# Side-chain changes in a minibinder against a DUF1493 family protein

The starting design was a helical minibinder of 75 residues, modelled with its second and third helices lying against a DUF1493 family protein from Enterobacterales.

Target sequence: MQNIEKEIIEFIDRDYNPRKYFLFGPKRPVTLDTRIRDDLKLVFEDNEELLQTYFHRWRVEPGNFEILDYFHPGYLGRKEPDPHKPLTIAMLVESAKAGRWLYE

Starting design: SREQRRRRREFLAARRRMQRVLRRNRGDRRVMERLAPYARMVEMYDRRVAREGEVSAFTLRQYERAVASAERIAA

A model of the two together, with the target as the first chain:
């Protein structure tokens, strides 16, 4: 239970925060304010895998979590906005501390 | 296990619901374009379940939500 914040940050930094130049170069900082889709620039499948692993590893009850509120697998070439809510590491940490997804 | 059998039954039921939505609307291009993101998400989960052989609670939850969304779009 202790250091949930550190565990989640390290998990994301290790597995979902690639270096700018493949195997070298700087990494983006990973902090509580990091927006998982917007700052990490992951494709939908990576975001989904990250979240599946997160809910499992920290035993977080998903509740009303709907992945399509936060990530969209893509538009069909349309100009319409990609509707998504922001998702931050702080939200993951707080939900893991609570044992359940806290957000709508 | 008993829980896994229950999840598999519910997963297959949701999959049948999605197949029905796609069949009923295949002639309506505007509806099919709106359904496409949900169809891709469902296909991703179909592949995961086939690969892993089990249905996690997380996968079932997201699958059922995607199907429900597709049904609302097609209603």
């Amino acid at each position: 239970m202790q250091n949930i914040e550190k565990e989640i940050i390290e998990f994301i930094d290790r597995d979902y925060n690639p270096r700018k130049y493949f195997l070298f170069g700087p990494k983006r900082p990973v902090t509580l304010d990091t927006r998982i889709r917007d700052d990490l620039k992951l494709v939908f499948e990576d975001n989904e895998e990250l979240l599946q692993t997160y809910f499992h590893r920290w035993r977080v009850e998903p509740g009303n979590f709907e992945i399509l509120d936060y990530f969209h697998p893509g538009y069909l070439g349309r100009k319409e906005p990609d509707p998504h809510k922001p998702l931050t590491i702080a939200m993951l940490v707080e939900s893991a501390k609570a044992g359940r997804w806290l957000y709508e | 296990s008993r829980e896994q059998r229950r999840r598999r039954r519910e997963f297959l039921a949701a999959r049948r619901r999605m197949q029905r939505v796609l069949r009923r609307n295949r002639g309506d291009r505007r509806v099919m374009e709106r359904l496409a993101p949900y169809a891709r998400m469902v296909e991703m989960y179909d592949r995961r379940v086939a690969r892993e052989g089990e249905v996690s609670a997380f996968t079932l939850r997201q699958y059922e939500r995607a199907v429900a969304s597709a049904e609302r779009i097609a209603a």

All structures and outcomes described here came from computation, and none was measured in the laboratory.

Along helix 2, binder P37 and R40 met the target loop around P73, while Y38 and M41 covered the nonpolar patch formed by target I67 and L68. Binder M44 lay against target F44, E45 and E48, and that last glutamate also engaged binder Y45 and R48. From helix 3, F58 rested among target Q52, F55 and F65. Binder R61 and Q62 formed hydrogen bonds to the target backbone, and R65 and S69 met target E66.

Each variant carried one change to the binder and was compared with the current lead, the best design up to that point.

## Variant 1: E52D

E52D left predicted binding about the same, and the starting design remained the current lead. Neither glutamate nor the shorter aspartate at this helix 2 position made a lasting contact with the target. Elsewhere, binder T59 gained a hydrogen bond to target Q52 and binder Q62 stopped packing against target F65, with no evident net effect.

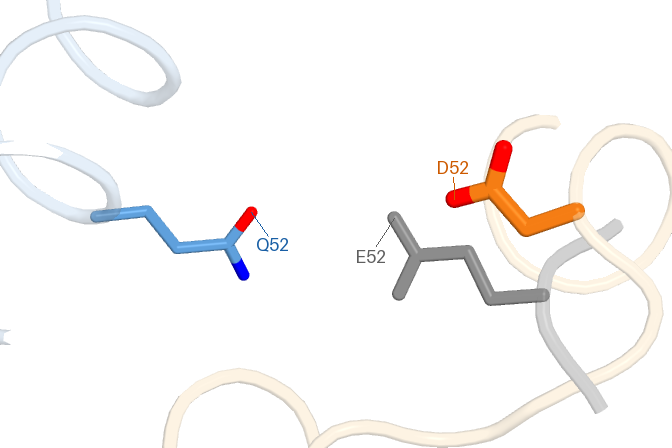
E52D is shown with the old side chain in gray, the new one in orange and target Q52 in blue. Only one of the repeated predictions is pictured each time, with dashes for its possible hydrogen bonds; the text goes by what most predictions agree on, which may be fewer bonds.

## Variant 2: P37Q

The P37Q variant was predicted to bind more weakly and was set aside. The proline in helix 2 had rested against H72 and P73 of a target loop. With glutamine, the binder could not be placed reliably, so its new contacts were unknown. A flexible, polar side chain was probably a poor substitute for the compact ring.

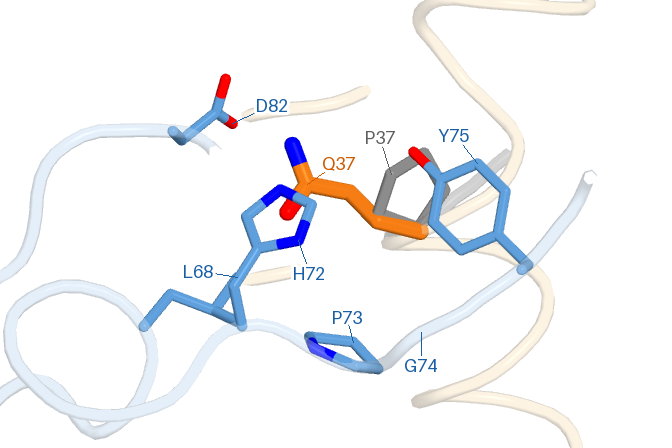
P37Q is shown with target L68, H72, P73 and Y75.

## Variant 3: Y45Q

With Y45Q, predicted binding weakened, and the change was dropped. The helix 2 tyrosine had both packed against target E48 and formed a hydrogen bond to it. No dependable model of the new complex emerged. Glutamine can also donate a hydrogen bond, but it may have lacked the necessary reach and flat surface.

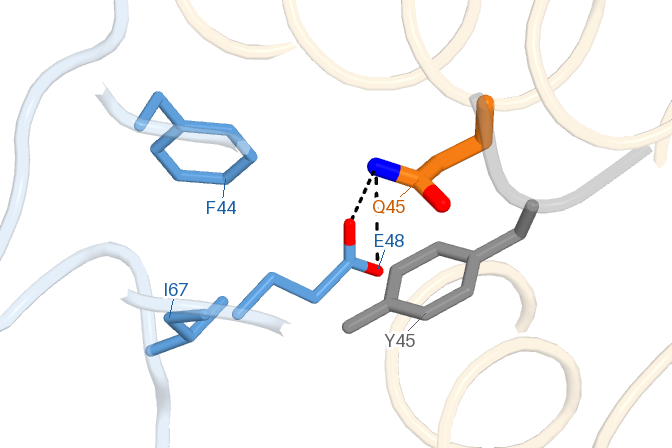
Y45Q appears alongside target F44, E48 and I67.

## Variant 4: E33R

E33R made little difference to predicted binding and was not kept. The glutamate in helix 2 had formed a salt bridge with target R78, whereas the arginine found no stable partner. Tolerance of a full charge reversal suggested that this salt bridge contributed little.

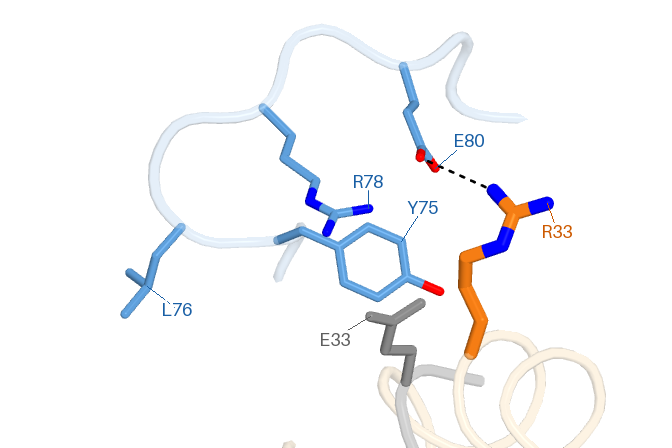
E33R is shown with target Y75, L76, R78 and E80.

## Variant 5: P37L

A binder carrying P37L was predicted to bind more weakly, so proline stayed. Its position on the target was too uncertain to tell what replaced the packing against target H72 and P73. Since leucine is nonpolar, hydrophobicity alone seemed insufficient here, and proline's shape or its constraint on the backbone may have mattered.

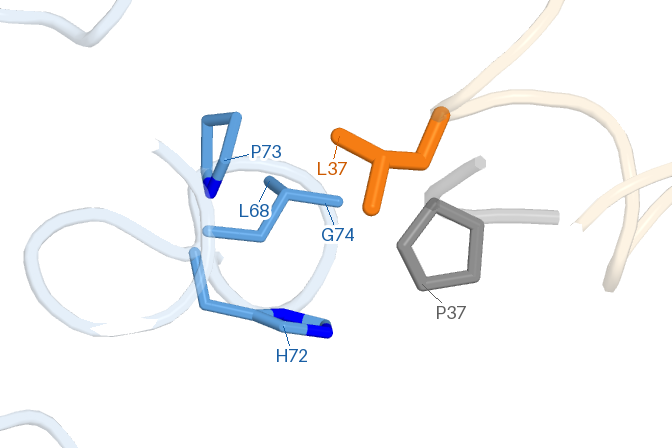
P37L is drawn with target L68, H72, P73 and G74.

## Variant 6: Y45R

Y45R gave weaker predicted binding and was discarded. In principle, arginine could replace the tyrosine's hydrogen bond to target E48 with a salt bridge, but there was no trustworthy structure to show such a pair. A complementary charge apparently could not stand in for the rigid ring and its hydroxyl.

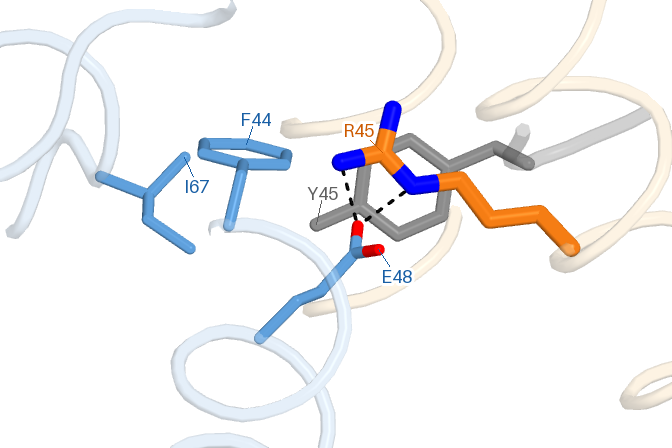
Y45R is shown with target F44, E48 and I67.

## Variant 7: P37Y

After P37Y, the design was predicted to bind more weakly, and the current lead stood. The modelled arrangement was again unreliable. Tyrosine often packs well against histidine and proline, yet it may have been too bulky beside target H72 and P73. Polar, aliphatic and aromatic replacements had all fared worse than the smaller proline.

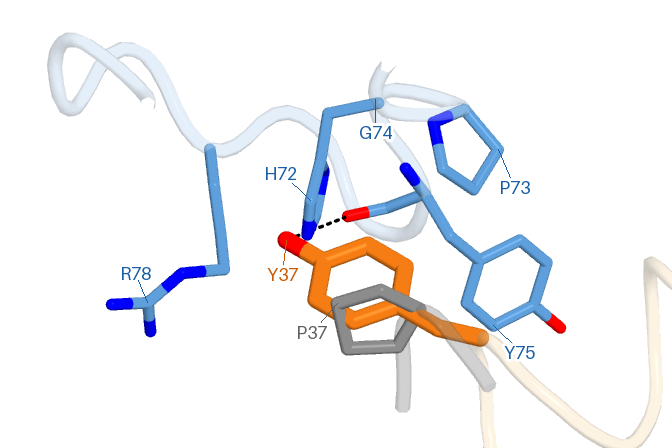
P37Y appears with target H72, P73, Y75 and R78.

## Variant 8: M41L

The M41L variant was predicted to bind more tightly and became the current lead. Leucine in helix 2 preserved methionine's packing against target I67 and L68 and also reached target F44. Its branched, less flexible side chain plausibly fitted this nonpolar patch better. Meanwhile, target Q52 exchanged a hydrogen bond with binder R48 for one with binder T59.

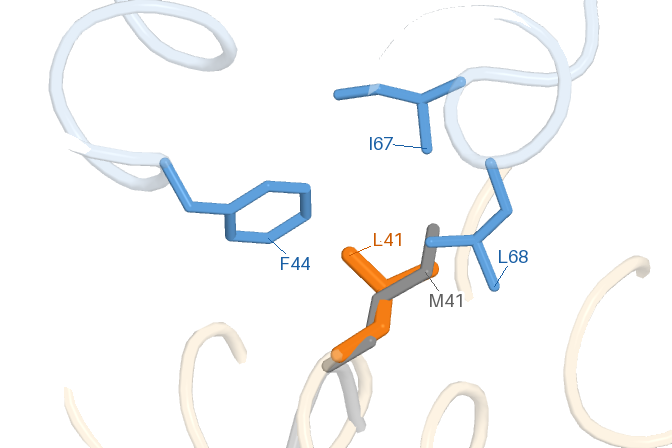
M41L is shown with target F44, I67 and L68.

## Variant 9: R65E

With R65E, the binder was predicted to bind far more weakly, and arginine was retained. In the current lead, this helix 3 residue lay against target E66 and formed a salt bridge with it. The variant gave no reliable bound structure, but a likely explanation was that attraction between opposite charges had become repulsion between glutamates.

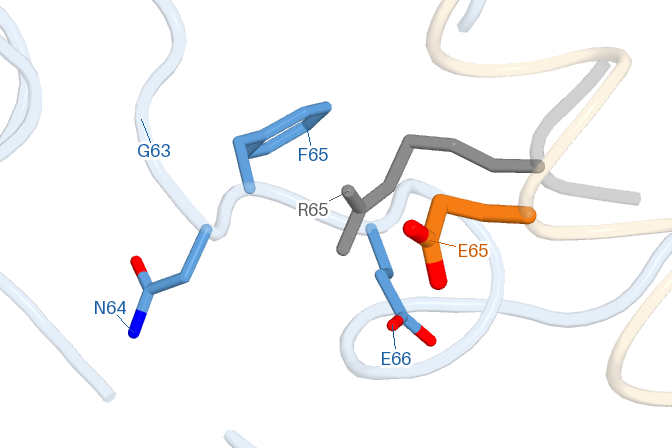
R65E is drawn with target G63, N64, F65 and E66.

## Variant 10: M44Q

M44Q weakened predicted binding and was not carried forward. The helix 2 methionine had spanned F44, E45 and E48 on a target helix, whereas glutamine packed only against the phenylalanine. Binder P37 also lost contact with target P73. Despite its acidic residues, this site seemed to favor a nonpolar partner, which can lie along the carbon stems of glutamates.

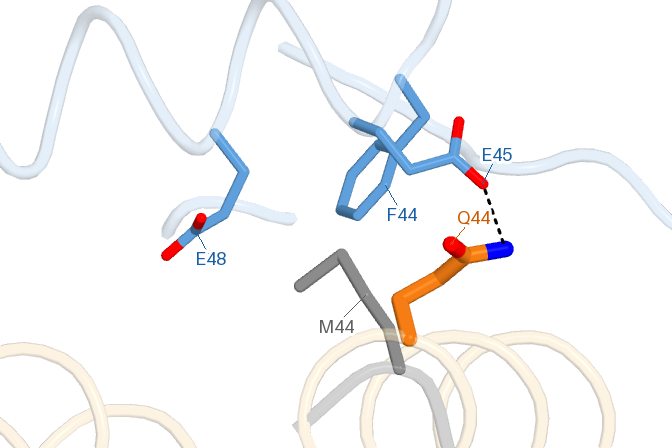
M44Q is shown with target F44, E45 and E48.

## Variant 11: M44F

M44F tightened predicted binding, making M41L/M44F the current lead. Phenylalanine touched the same target residues as methionine, F44, E45 and E48, so the gain may have come from a broad, rigid ring covering them better. Binder A36 lost its packing against target Y75, and binder P37 against target P73. The latter loss had also accompanied M44Q, so it did not explain their opposite outcomes.

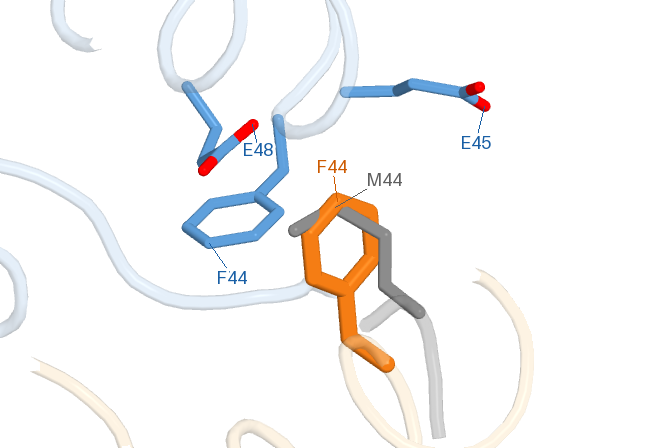
M44F appears alongside the target's F44, E45 and E48.

## Variant 12: R61H

Adding R61H gave a design predicted to bind more tightly, and M41L/M44F/R61H became the current lead. Like arginine, the histidine in helix 3 packed against target P62 and formed a hydrogen bond to the backbone of target G63. With fewer rotatable bonds, it perhaps held this loop at a lower entropic cost. Binder loop residue S56 also gained a hydrogen bond to target Q52, while binder Q62 lost its packing against target I67.

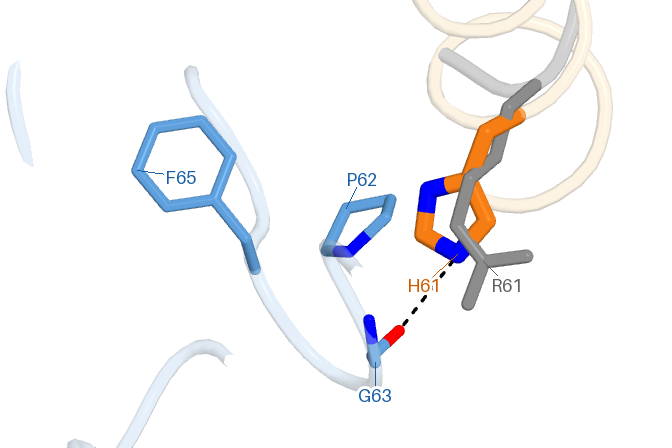
R61H is shown with target P62, G63 and F65.

## Variant 13: F58Y

The F58Y variant was predicted to bind far more weakly and was rejected. The helix 3 phenylalanine had nestled among target L51, Q52, F55 and F65, but tyrosine lost contact with L51 and F65. Its hydroxyl probably suited this largely nonpolar pocket poorly. Hydrogen bonds from binder S56 and T59 to target Q52 disappeared, as did that from binder Q62 to the target F65 backbone, although binder R48 gained one to target Q52.

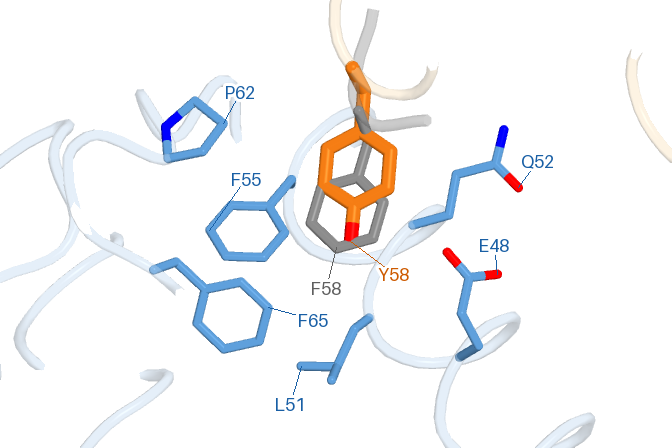
F58Y is drawn with target L51, Q52, F55 and F65.

## Variant 14: L41M

L41M, a return to the starting residue, made predicted binding much weaker, so leucine stayed. Both side chains packed against target I67 and L68, and leucine's earlier contact with target F44 was already absent from the current lead. The contacts therefore did not explain the large loss, though the outcome agreed with the earlier preference for leucine.

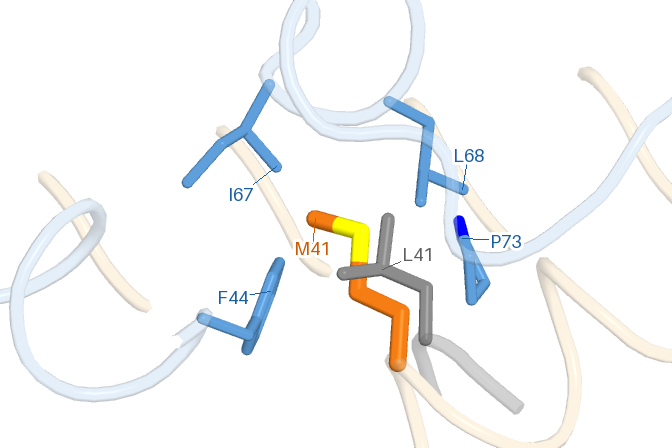
L41M is shown with target F44, I67, L68 and P73.

## Variant 15: Y45F

With Y45F, the design was predicted to bind more weakly, and tyrosine was kept. The ring still lay against target E48 but, lacking a hydroxyl, could no longer form a hydrogen bond to it. Binder R40 also lost its bond to the target P73 backbone, while binder R48 gained one to target Q52. Together with Y45Q and Y45R, this suggested that the position needed both ring and hydroxyl.

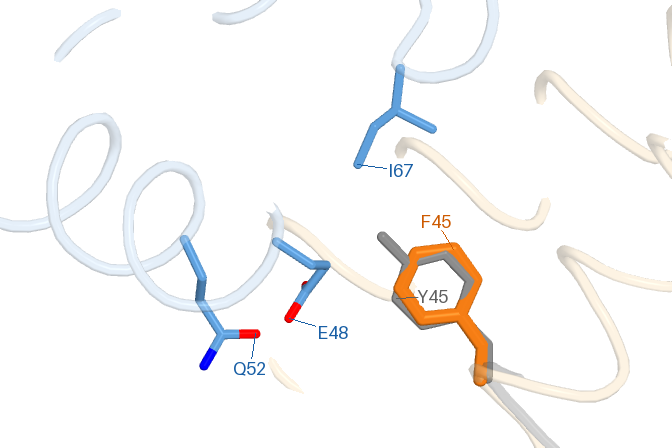
Y45F appears with target E48, Q52 and I67.

## Variant 16: F58Q

F58Q led to far weaker predicted binding and was dropped. Glutamine kept contact with target Q52 and F55 but, like tyrosine, missed L51 and F65. Binder Q62 gained packing against target I67. Because the surrounding hydrogen bonds survived this time, poor filling of the hydrophobic pocket seemed sufficient to cause a large loss.

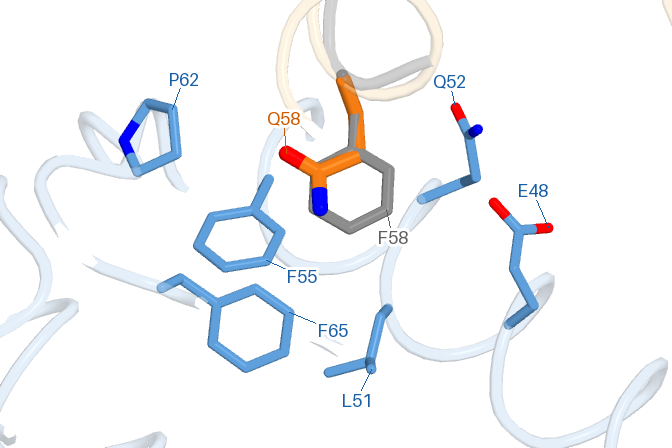
F58Q is shown with target L51, Q52, F55 and F65.

## Variant 17: R48H

The R48H variant was predicted to bind about as tightly as the current lead, which stayed in place. The helix 2 arginine had formed a salt bridge with target E48, whereas histidine only grazed target Q52. That bridge appeared dispensable, perhaps because binder Y45 still engaged the same glutamate.

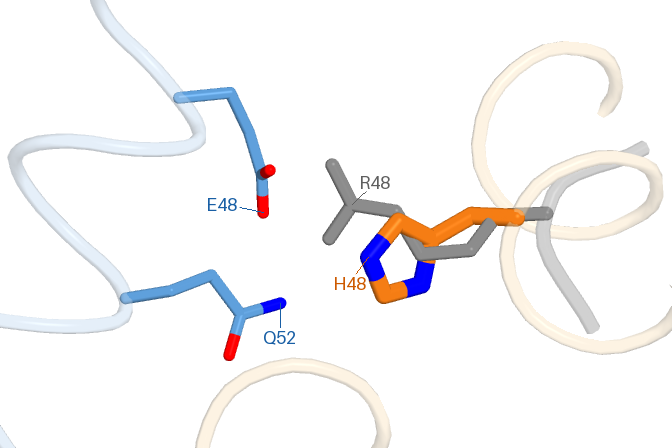
R48H is drawn with target E48 and Q52.

## Variant 18: F58A

F58A greatly weakened predicted binding and was set aside. Alanine merely brushed target Q52 and gave up the packing against target L51, F55 and F65, presumably leaving the pocket empty. Binder S56 and T59 lost their hydrogen bonds to target Q52, and a new one from binder R65 to the target F65 backbone evidently did not compensate.

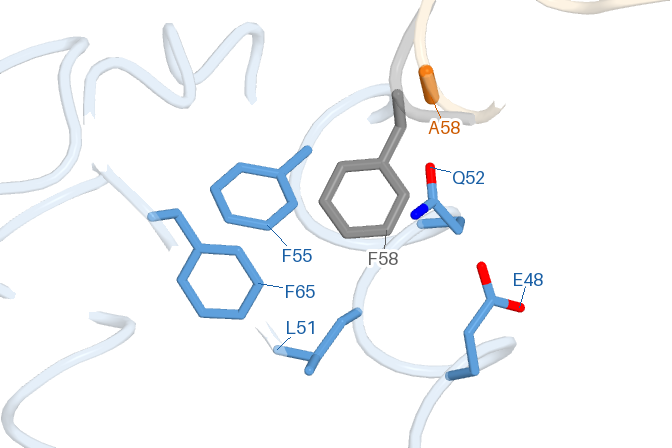
F58A is shown with target L51, Q52, F55 and F65.

## Variant 19: R72L

R72L left predicted binding essentially unchanged and was not adopted. The helix 3 arginine had made only glancing contact with target E66, and leucine had no persistent partner. The position probably lay too near the edge of the interface to matter much.

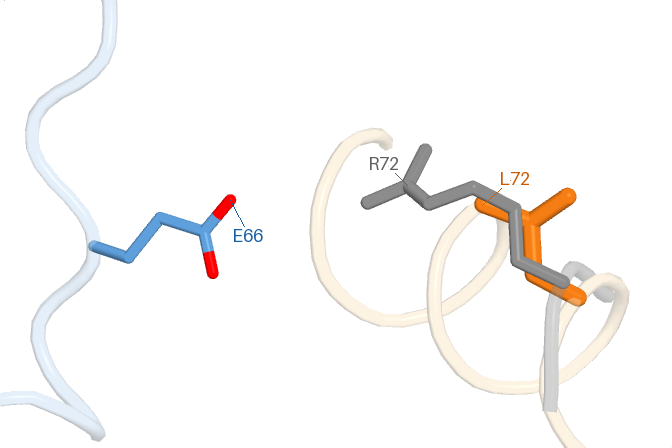
R72L appears with target E66.

## The final design and what the target favors

The best design of the series carried M41L/M44F/R61H and was predicted to bind far more tightly than the starting design, with a confidently modelled interface.

Final design: SREQRRRRREFLAARRRMQRVLRRNRGDRRVMERLAPYARLVEFYDRRVAREGEVSAFTLHQYERAVASAERIAA

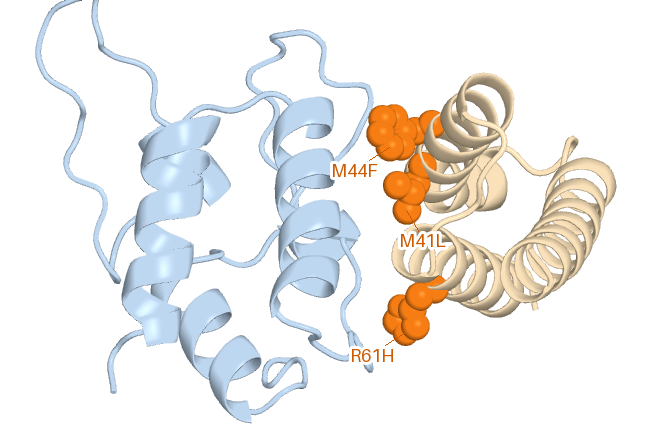
The final complex is shown with the target in pale blue, the binder in pale orange and the M41L/M44F/R61H side chains as orange spheres.

The predictions favored closely fitted nonpolar side chains on both contacting helices. On the binder, these were phenylalanine at 58 for the pocket lined by target L51, F55 and F65, leucine at 41 over target I67 and L68, phenylalanine at 44 across target F44, E45 and E48, and a compact proline at 37 beside target H72.

Around this packing, they favored particular polar groups: tyrosine at 45, offering ring and hydroxyl to target E48, histidine at 61 against target P62 and G63, and arginine at 65 opposite target E66. Binder Y38 added packing, and R40, S56, T59 and Q62 supplied hydrogen bonds, although no variant tested these residues directly. Positions 33, 48, 52 and 72 each tolerated the one change tried, so a modelled salt bridge did not by itself mark an important residue.

By these predictions, a binder should above all avoid a polar group or a small side chain at 58, a negative charge at 65 and methionine at 41. It should also avoid larger residues at 37, glutamine at 44 and the loss of either ring or hydroxyl at 45.